Substitutions in a minibinder against 4a-hydroxytetrahydrobiopterin dehydratase

Target, 4a-hydroxytetrahydrobiopterin dehydratase from an unclassified Rhodobacter: MSDQSFSSTICEACTIGAPSATPDELERFLALHSDWKLQAADDYRFLTRAYRFKNYAQALVFTNQVSAIAEAENHHPEITLAYGKATVQWWSHKIKNIHLSDLVFAARTDDIYQTLTIPKV

Starting minibinder, 66 residues: SMSNKVEFYYLLVQEILRKKKLSKKDQKFGRDLLKEVKKAAGTKDPEGVEKYADLLEQFVEKVMSQ

Predicted structure:
Amino acid sequence: MSDQSFSSTICEACTIGAPSATPDELERFLALHSDWKLQAADDYRFLTRAYRFKNYAQALVFTNQVSAIAEAENHHPEITLAYGKATVQWWSHKIKNIHLSDLVFAARTDDIYQTLTIPKV
Amino acid sequence: SMSNKVEFYYLLVQEILRKKKLSKKDQKFGRDLLKEVKKAAGTKDPEGVEKYADLLEQFVEKVMSQ
């Protein structure tokens, strides 16, 4: 093990056999973060939300801030950036499903969006 | 550091306080609870952090049921 920093920083959701988020956790999350959708692909489940912005520059700032927390904690989403829009998907690759950490990061993604787009009151 | 469970319920309480109409007592309790969790996370107190997970979850259960 020549570089422990890569191996030792593996998040809980990055391990094979980590438990999926429970039905109660998913239900509570979706009830409060209702713009997120739980979807299934052929062999995995994921959370997805599309975010709207005034322009590309604002969408880019959002994308960079989500990417910054992802890189800092070694837990990464899929992000599609377009003019006035960013679509974010959270799921855990090793379990091909939603882990509790994906719910945490989805909620933090919403917080980033709210901070950037709803500060004027 | 704060576990995924503590952080999950912390963020749920934040969202509840923002979106739901709570009694003055529940609103204050929720705000005070979030402040205490943030302080405990800063001091790296694992026993305190686990106690907050239970309190946060109990608060969520109470306010989401009625």
């Amino acid at each position: 093990m020549s570089d422990q920093s890569f191996s030792s920083t593996i998040c809980e959701a990055c391990t094979i056999g980590a438990p999926s988020a429970t039905p109660d956790e998913l239900e509570r999350f979706l009830a409060l973060h209702s713009d997120w959708k739980l979807q299934a692909a052929d062999d995995y489940r994921f959370l997805t939300r599309a975010y709207r912005f005034k322009n590309y520059a604002q969408a880019l700032v959002f994308t960079n801030q989500v990417s910054a927390i992802a890189e800092a904690e070694n837990h990464h989403p899929e992000i599609t950036l377009a003019y006035g829009k960013a679509t974010v998907q959270w799921w855990s690759h090793k379990i091909k499903n939603i882990h509790l950490s994906d719910l945490v990061f989805a909620a933090r993604t919403d917080d980033i969006y709210q901070t950037l787009t709803i500060p004027k009151v | 550091s704060m576990s995924n469970k503590v952080e999950f319920y912390y963020l749920l309480v934040q969202e509840i306080l923002r979106k739901k109409k709570l009694s003055k007592k529940d609103q204050k309790f929720g705000r005070d609870l979030l402040k205490e969790v943030k302080k405990a996370a800063g001091t790296k107190d694992p026993e305190g952090v686990e106690k907050y997970a239970d309190l946060l979850e109990q608060f969520v259960e109470k306010v989401m049921s009625q």

The site is largely helical. Target residues Phe29, Leu32, Leu100, Leu103, Val104 and Ala107 form a hydrophobic surface, accompanied by the polar Glu25, Arg28, His33, Ser101, Arg108 and Gln114. The starting binder meets it mainly through helix 1, with further contacts from helix 3. All structures and binding effects described here come from computation, not experiment. Each mutant is made from, and compared with, the best design so far, called the template.

1. Glutamate 15 to glutamine and lysine 19 to tyrosine are combined in binder helix 1. Glu15 rests against target Leu32 and His33, and Lys19 hydrogen-bonds to the Leu32 backbone. The mutant comes out far behind in the prediction. It cannot be placed reliably on the target, so no contacts are available to explain the loss.

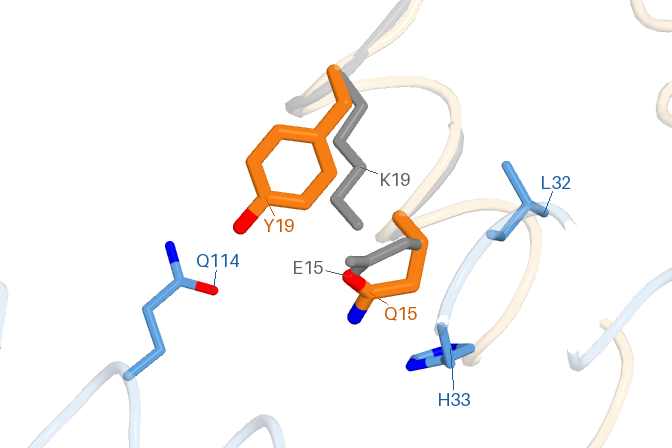
Glutamate 15 to glutamine and lysine 19 to tyrosine, overlaid on the template pose, with old side chains gray, new ones orange, and target Leu32, His33 and Gln114 blue. In every panel, a dashed line is a polar contact in that particular model; the discussion ignores those that don't recur across predictions.

2. Methionine 64 to tyrosine alters a helix 3 residue lying against target Arg28 and Leu32. This mutant scores far below the template. Tyr64 adds contact with target Ala31 and a hydrogen bond to the Arg28 backbone, but Arg28 loses its hydrogen bond to binder Tyr9 and its salt bridge to binder Glu57. The rigid ring may disturb the interactions around this arginine.

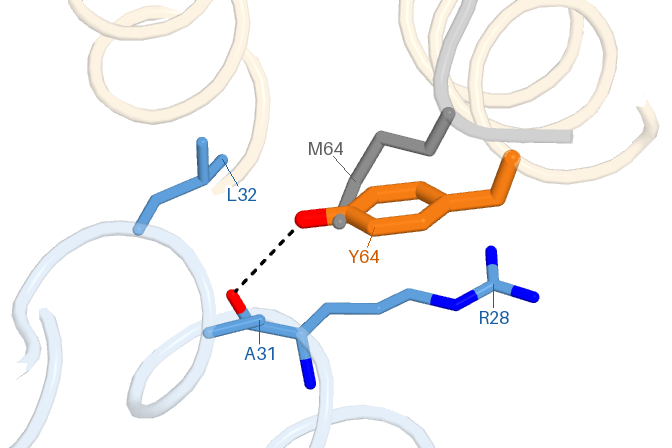
Methionine 64 to tyrosine, with target Arg28, Ala31 and Leu32.

3. Serine 3 to threonine accompanies glutamate 15 to glutamine in helix 1. Ser3 has no stable target contact, whereas Glu15 touches target Leu32 and His33. The mutant is predicted to bind more tightly and becomes the template. Gln15 keeps those contacts and hydrogen-bonds to the Leu32 backbone in place of binder Lys19, while Thr3 stays uninvolved. An amide can donate a hydrogen bond where a carboxylate cannot, which plausibly explains the gain, although neither substitution is tested alone.

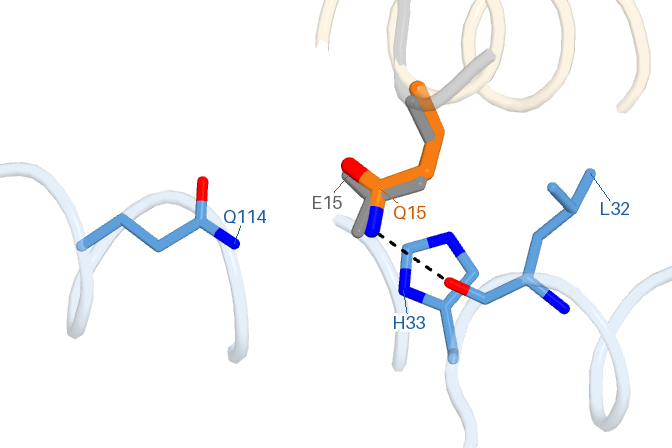
Glutamate 15 to glutamine, with target Leu32, His33 and Gln114.

4. Leucine 12 to glutamine changes a helix 1 residue in contact with target Leu32. Predicted binding is much weaker. Gln12 still touches Leu32, but target Arg28 loses both its salt bridge to binder Glu57 and its contact with binder Met64. A neutral polar group here probably gives up hydrophobic packing without supplying a compensating bond.

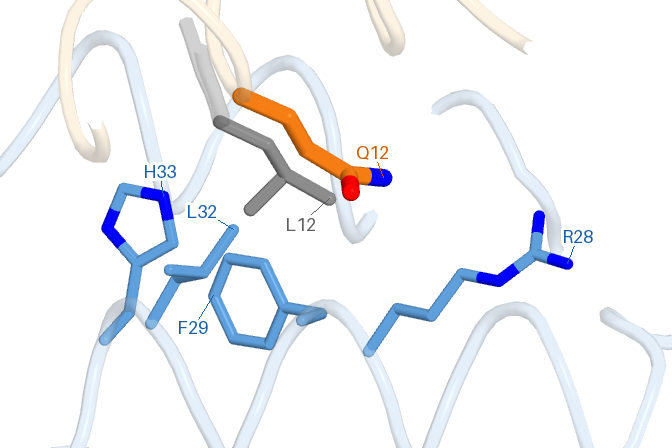
Leucine 12 to glutamine, with target Arg28, Phe29, Leu32 and His33.

5. This mutant combines phenylalanine 8 to leucine, tyrosine 9 to serine, leucine 12 to aspartate and glutamate 61 to glutamine. In helix 1, Phe8 contacts target Glu25, Phe29, Leu100 and Leu103, Tyr9 bonds to target Arg28, and Leu12 touches target Leu32; Glu61 in helix 3 only grazes Arg28. The mutant scores about level with the template and is not kept. Leu8 reaches only target Leu103 and Val104, and Ser9 loses the hydrogen bond, but Asp12 forms a salt bridge with Arg28 and a hydrogen bond with target His33. These new bonds may offset the losses.

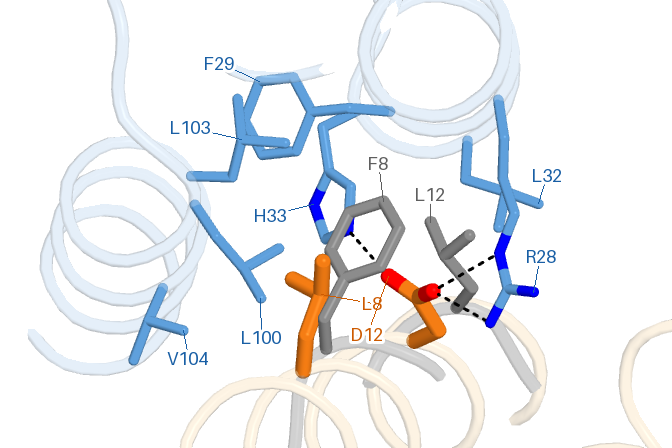
Phenylalanine 8 to leucine and leucine 12 to aspartate, with target residues including Arg28, His33, Leu103 and Val104.

6. Glutamate 57 to methionine replaces the helix 3 residue that forms a salt bridge with target Arg28. The prediction puts this mutant far behind. Met57 makes no lasting target contact, and although binder Leu12 now touches Arg28, the arginine probably needs an acidic partner.

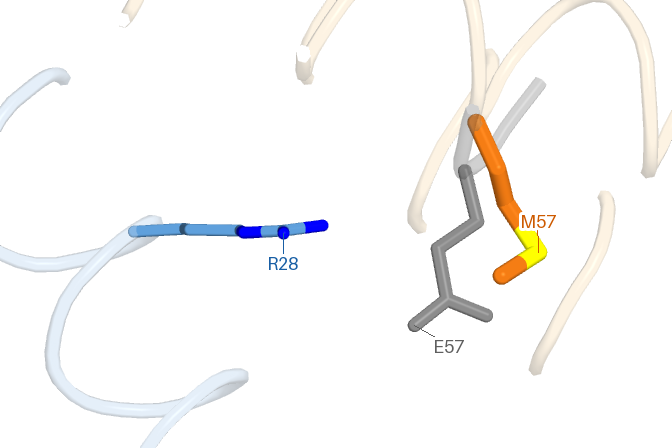
Glutamate 57 to methionine, with target Arg28.

7. Glutamate 7 to leucine is paired with leucine 12 to methionine in helix 1. Glu7 lies against target Val104 and forms a salt bridge with target Arg108; Leu12 touches target Leu32. The pair scores below the template. Leu7 retains the Val104 contact without the salt bridge, and Met12 additionally reaches target Phe29. The lost charge pair is a likely cause, but the two effects are not separated.

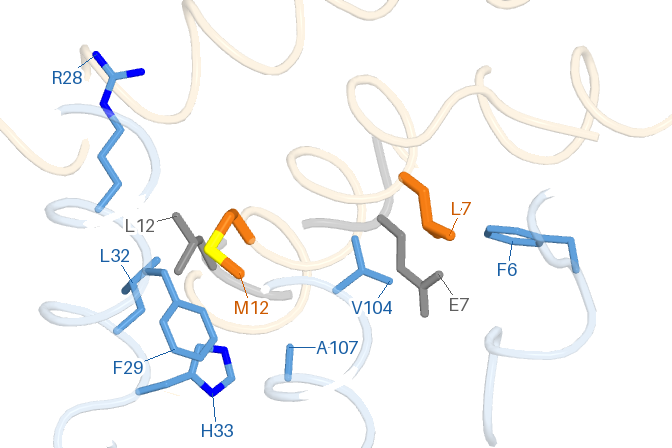
Glutamate 7 to leucine and leucine 12 to methionine, with target residues including Phe29, Leu32 and Val104.

8. Asparagine 4 to isoleucine and lysine 5 to glutamate fall early in helix 1. Asn4 contacts target Leu100 and Ser101, while Lys5 just brushes Leu100. Predicted binding is essentially unchanged, and the template stays. Ile4 extends to target Val104 and Glu5 remains peripheral, so the added packing is either unimportant or counterbalanced.

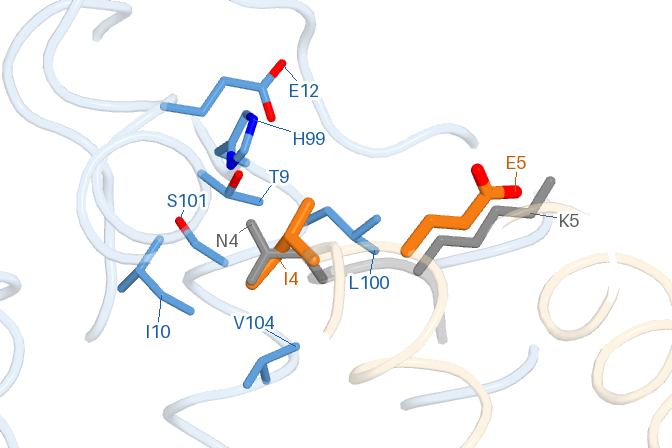
Asparagine 4 to isoleucine and lysine 5 to glutamate, with target residues including Leu100, Ser101 and Val104.

9. Phenylalanine 8 to alanine and leucine 11 to proline in helix 1 join glutamate 57 to leucine and valine 60 to isoleucine in helix 3. Phe8 sits among target Glu25, Phe29, Leu100 and Leu103, and Leu11 against target Val104, Ala107 and Arg108. Glu57 pairs with target Arg28, which Val60 scarcely reaches. The mutant scores far below the template, and no dependable binding arrangement emerges. Losing the ring and the acid, and placing proline within a helix, could each contribute.

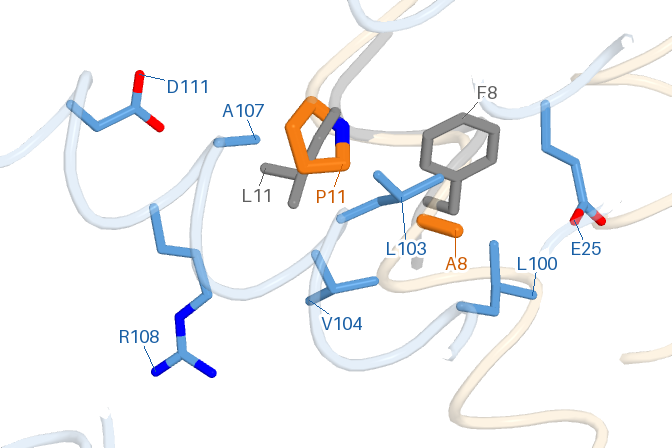
Phenylalanine 8 to alanine and leucine 11 to proline, overlaid on the template pose near target Leu100, Leu103, Val104 and Ala107.

10. Asparagine 4 to isoleucine is made alone, at the helix 1 position touching target Leu100 and Ser101. It comes out ahead in the prediction and is carried forward. Ile4 keeps both contacts and adds target Glu12 and Val104, and binder Phe8 also gains Val104. A branched hydrophobic side chain appears to suit this patch, which suggests that Glu5 cancels its benefit in mutant 8.

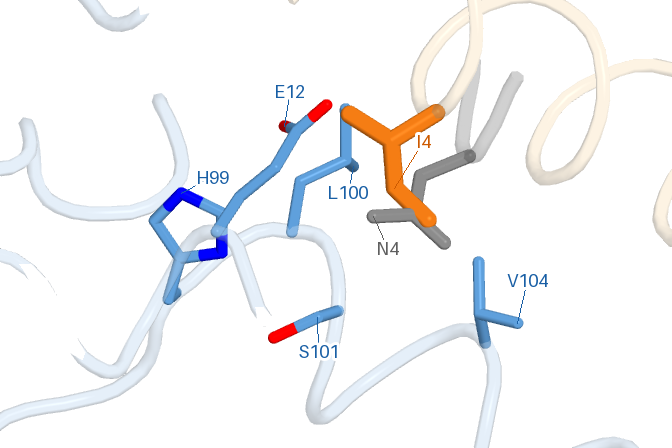
Asparagine 4 to isoleucine, with target Glu12, His99, Leu100, Ser101 and Val104.

11. The substitutions are leucine 11 to lysine, isoleucine 16 to tyrosine, alanine 41 to glycine and glutamate 61 to lysine. Leu11 contacts target Val104 and Ala107, Ile16 touches target Leu32, and Ala41 in helix 2 touches target Phe6. In this template, Glu61 forms a salt bridge with target Arg28. The mutant is predicted to bind far more weakly, and its position on the target is uncertain. Lysines facing a hydrophobic patch and an arginine are both plausible liabilities.

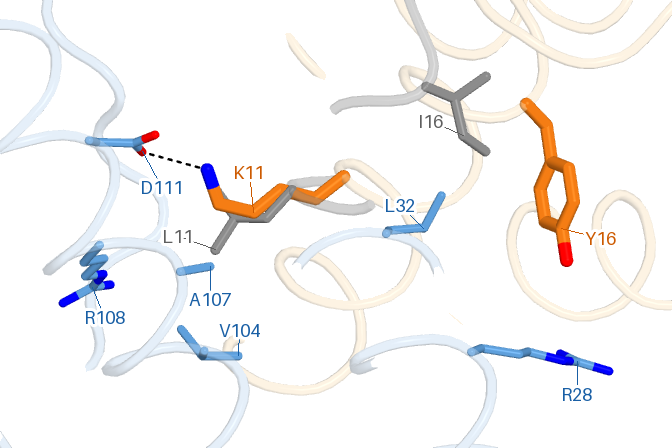
Leucine 11 to lysine and isoleucine 16 to tyrosine, with target residues including Leu32, Val104 and Ala107.

12. Isoleucine 16 to alanine shortens a helix 1 side chain resting on target Leu32. The mutant scores on a par with the template, which is retained. Ala16 still touches Leu32, binder Leu12 reaches target Phe29, and binder Gln15 and Arg18 hydrogen-bond to target Gln114. Bulk at position 16 seems dispensable.

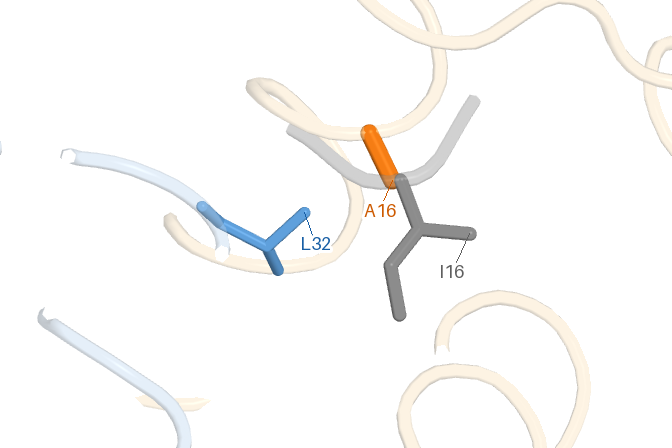
Isoleucine 16 to alanine, with target Leu32.

13. Glycine 48 to alanine affects a helix 3 position with no persistent target contact. The prediction hardly moves, and the substitution is not adopted. Ala48 also stays clear of the target, although binder Val37 gains contact with target Phe6. Any helix stabilization from alanine apparently matters little here.

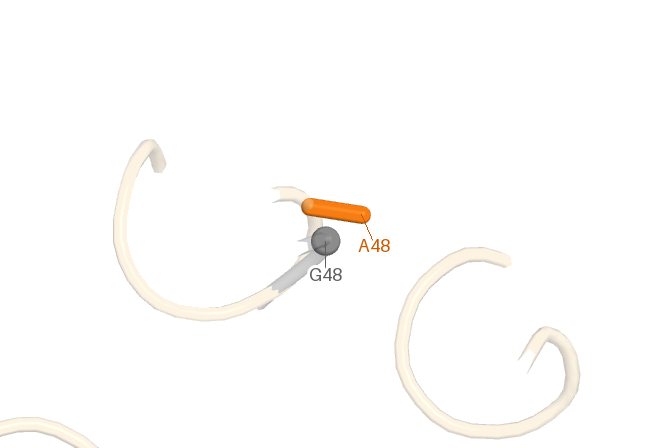
Glycine 48 to alanine, with no target residue near enough to show.

14. Lysine 38 to glutamate in helix 2 is combined with glutamate 57 to methionine, glutamate 61 to aspartate and methionine 64 to leucine in helix 3. Lys38 has no regular target contact, both glutamates form salt bridges with target Arg28, and Met64 touches target Arg28 and Leu32. The mutant scores above the template and replaces it. Asp61 keeps a salt bridge, Met57 and binder Tyr9 lie against Arg28, Leu64 adds target Ala31, and Glu38 remains outside the interface. No single substitution can be credited. Met57 may be tolerated because position 61 now supplies the acidic partner, whereas it hardly reaches Arg28 in the template for mutant 6.

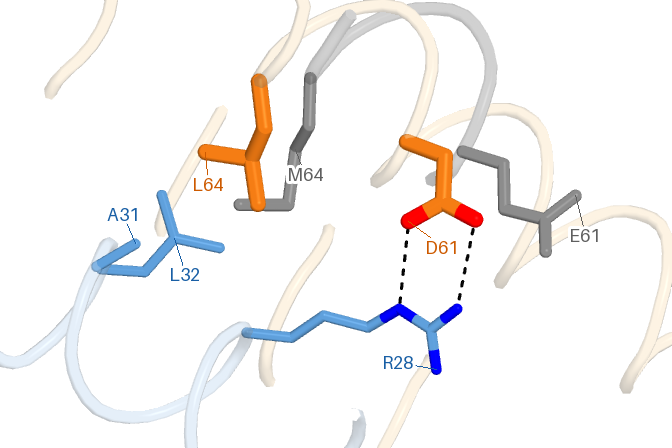
Methionine 64 to leucine and glutamate 61 to aspartate, with target Arg28, Ala31 and Leu32.

15. Lysine 19 to valine in helix 1 accompanies leucine 64 to tryptophan in helix 3. Lys19 lightly touches target Gln114, and Leu64 covers target Arg28, Ala31 and Leu32. The mutant comes out behind in the prediction. Val19 only grazes Leu32 and Trp64 keeps the same partners, but binder Tyr9 loses Arg28 and binder Leu11 loses target Arg108. The resemblance to mutant 2 suggests that an aromatic ring at position 64 unsettles helix 1 contacts, though Val19 may contribute.

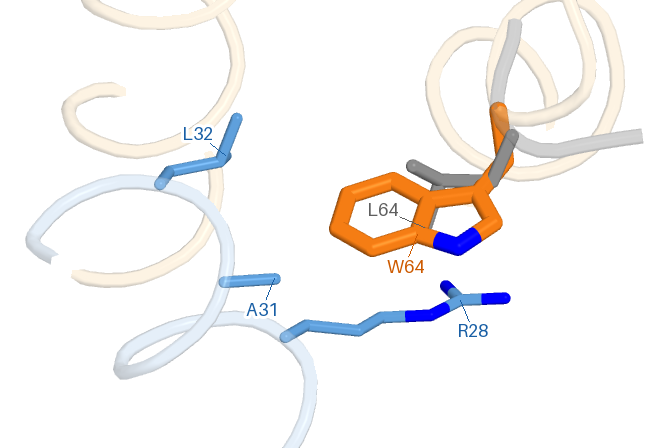
Leucine 64 to tryptophan, with the template overlaid on the new pose beside target Arg28, Ala31 and Leu32.

16. Helix 1 receives glutamate 7 to lysine, phenylalanine 8 to tyrosine, tyrosine 9 to tryptophan and leucine 11 to tryptophan. Glu7 pairs with target Arg108, Tyr9 bonds to target Arg28, and Phe8 and Leu11 cover the hydrophobic surface around target Val104. Much weaker binding is predicted, with no trustworthy model of the complex. Repulsion from Arg108 and crowding by the larger rings are possible causes.

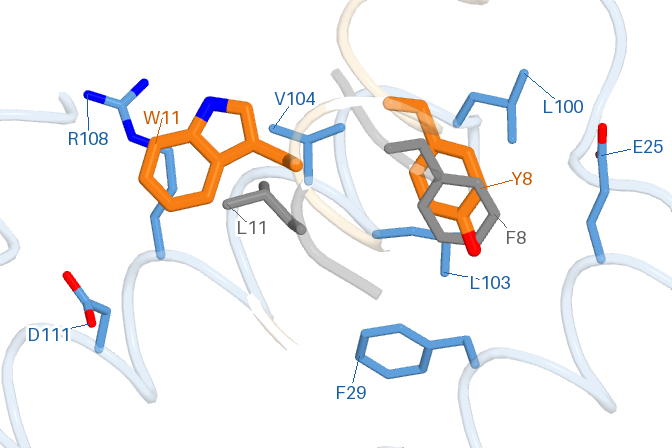
Phenylalanine 8 to tyrosine and leucine 11 to tryptophan, with target residues including Phe29, Leu103, Val104 and Arg108.

17. Phenylalanine 8 to tryptophan enlarges the helix 1 ring that contacts target Glu25, Phe29, Leu100, Leu103 and Val104. The mutant scores far below the template. Trp8 keeps all these partners except Val104, while binder Tyr9 loses target Arg28 and binder Leu12 loses Phe29. The indole is probably too large to fit without displacing its neighbors.

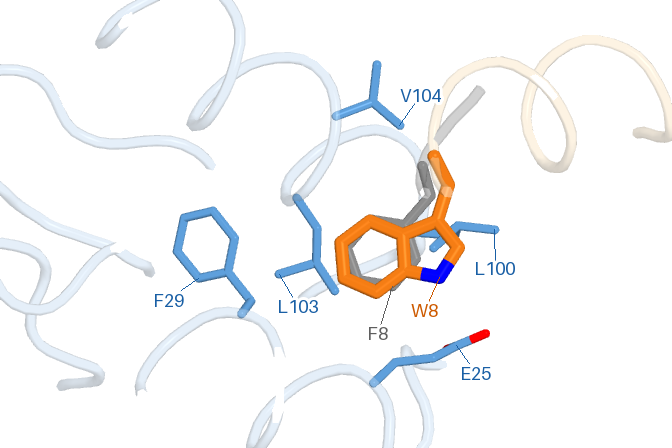
Phenylalanine 8 to tryptophan, with target Glu25, Phe29, Leu100, Leu103 and Val104.

18. Tyrosine 9 to leucine and leucine 12 to methionine in helix 1 join valine 60 to phenylalanine and leucine 64 to proline in helix 3. All the original residues touch target Arg28; Leu12 also meets target Phe29 and Leu32, and Leu64 meets target Ala31 and Leu32. This combination comes out far behind in the prediction. Leu9 and Pro64 disengage from the target, and Met12 and binder Met57 no longer contact Arg28. New backbone hydrogen bonds from binder Phe60 and Val63 to Arg28 apparently do not compensate, and proline may distort the helix end.

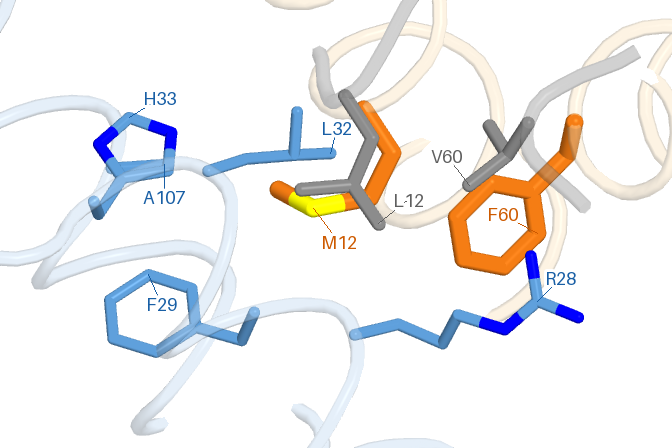
Leucine 12 to methionine and valine 60 to phenylalanine, with target residues including Arg28, Phe29 and Leu32.

The best design is mutant 14, which also carries the substitutions of mutants 3 and 10 and is predicted to bind far more tightly than the starting binder. It differs from the start by Thr3, Ile4, Gln15, Glu38, Met57, Asp61 and Leu64, and its interface is modelled with confidence.

Final sequence: SMTIKVEFYYLLVQQILRKKKLSKKDQKFGRDLLKEVEKAAGTKDPEGVEKYADLLMQFVDKVLSQ

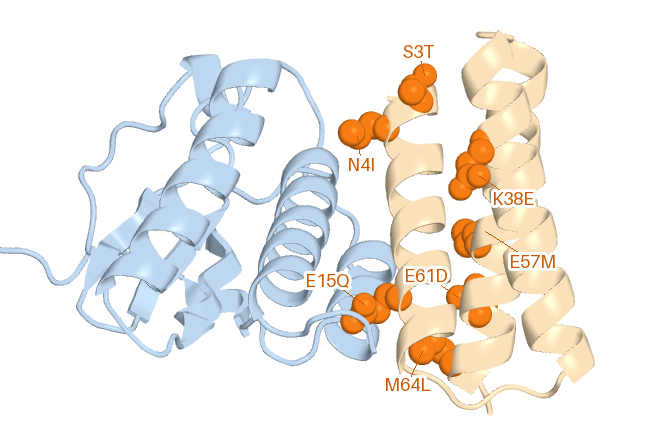
The final complex, with the target pale blue, the binder pale orange, and side chains that differ from the start as orange spheres.

The predictions favor a closely fitted hydrophobic face on binder helix 1. Isoleucine at position 4 suits target Leu100 and Val104, phenylalanine at 8 spans target Phe29 and Leu103, and leucines at 11 and 12 cover target Ala107 and Leu32, respectively. Binder position 16 tolerates alanine. Around this face, the preferred design places glutamate at 7 against target Arg108 and glutamine at 15 against the target Leu32 backbone. Target Arg28 appears best served by tyrosine at binder position 9, an engaged acid on helix 3 at 57 or 61, and an aliphatic side chain such as leucine at 64.

On the binder, the predictions disfavor tryptophan at 8, glutamine at 12, aromatic residues at 64, and removal of the only acid paired with target Arg28. Prolines in the contacting helices and lysines at 7, 11 or 61 also look best avoided, although they occur only alongside other substitutions.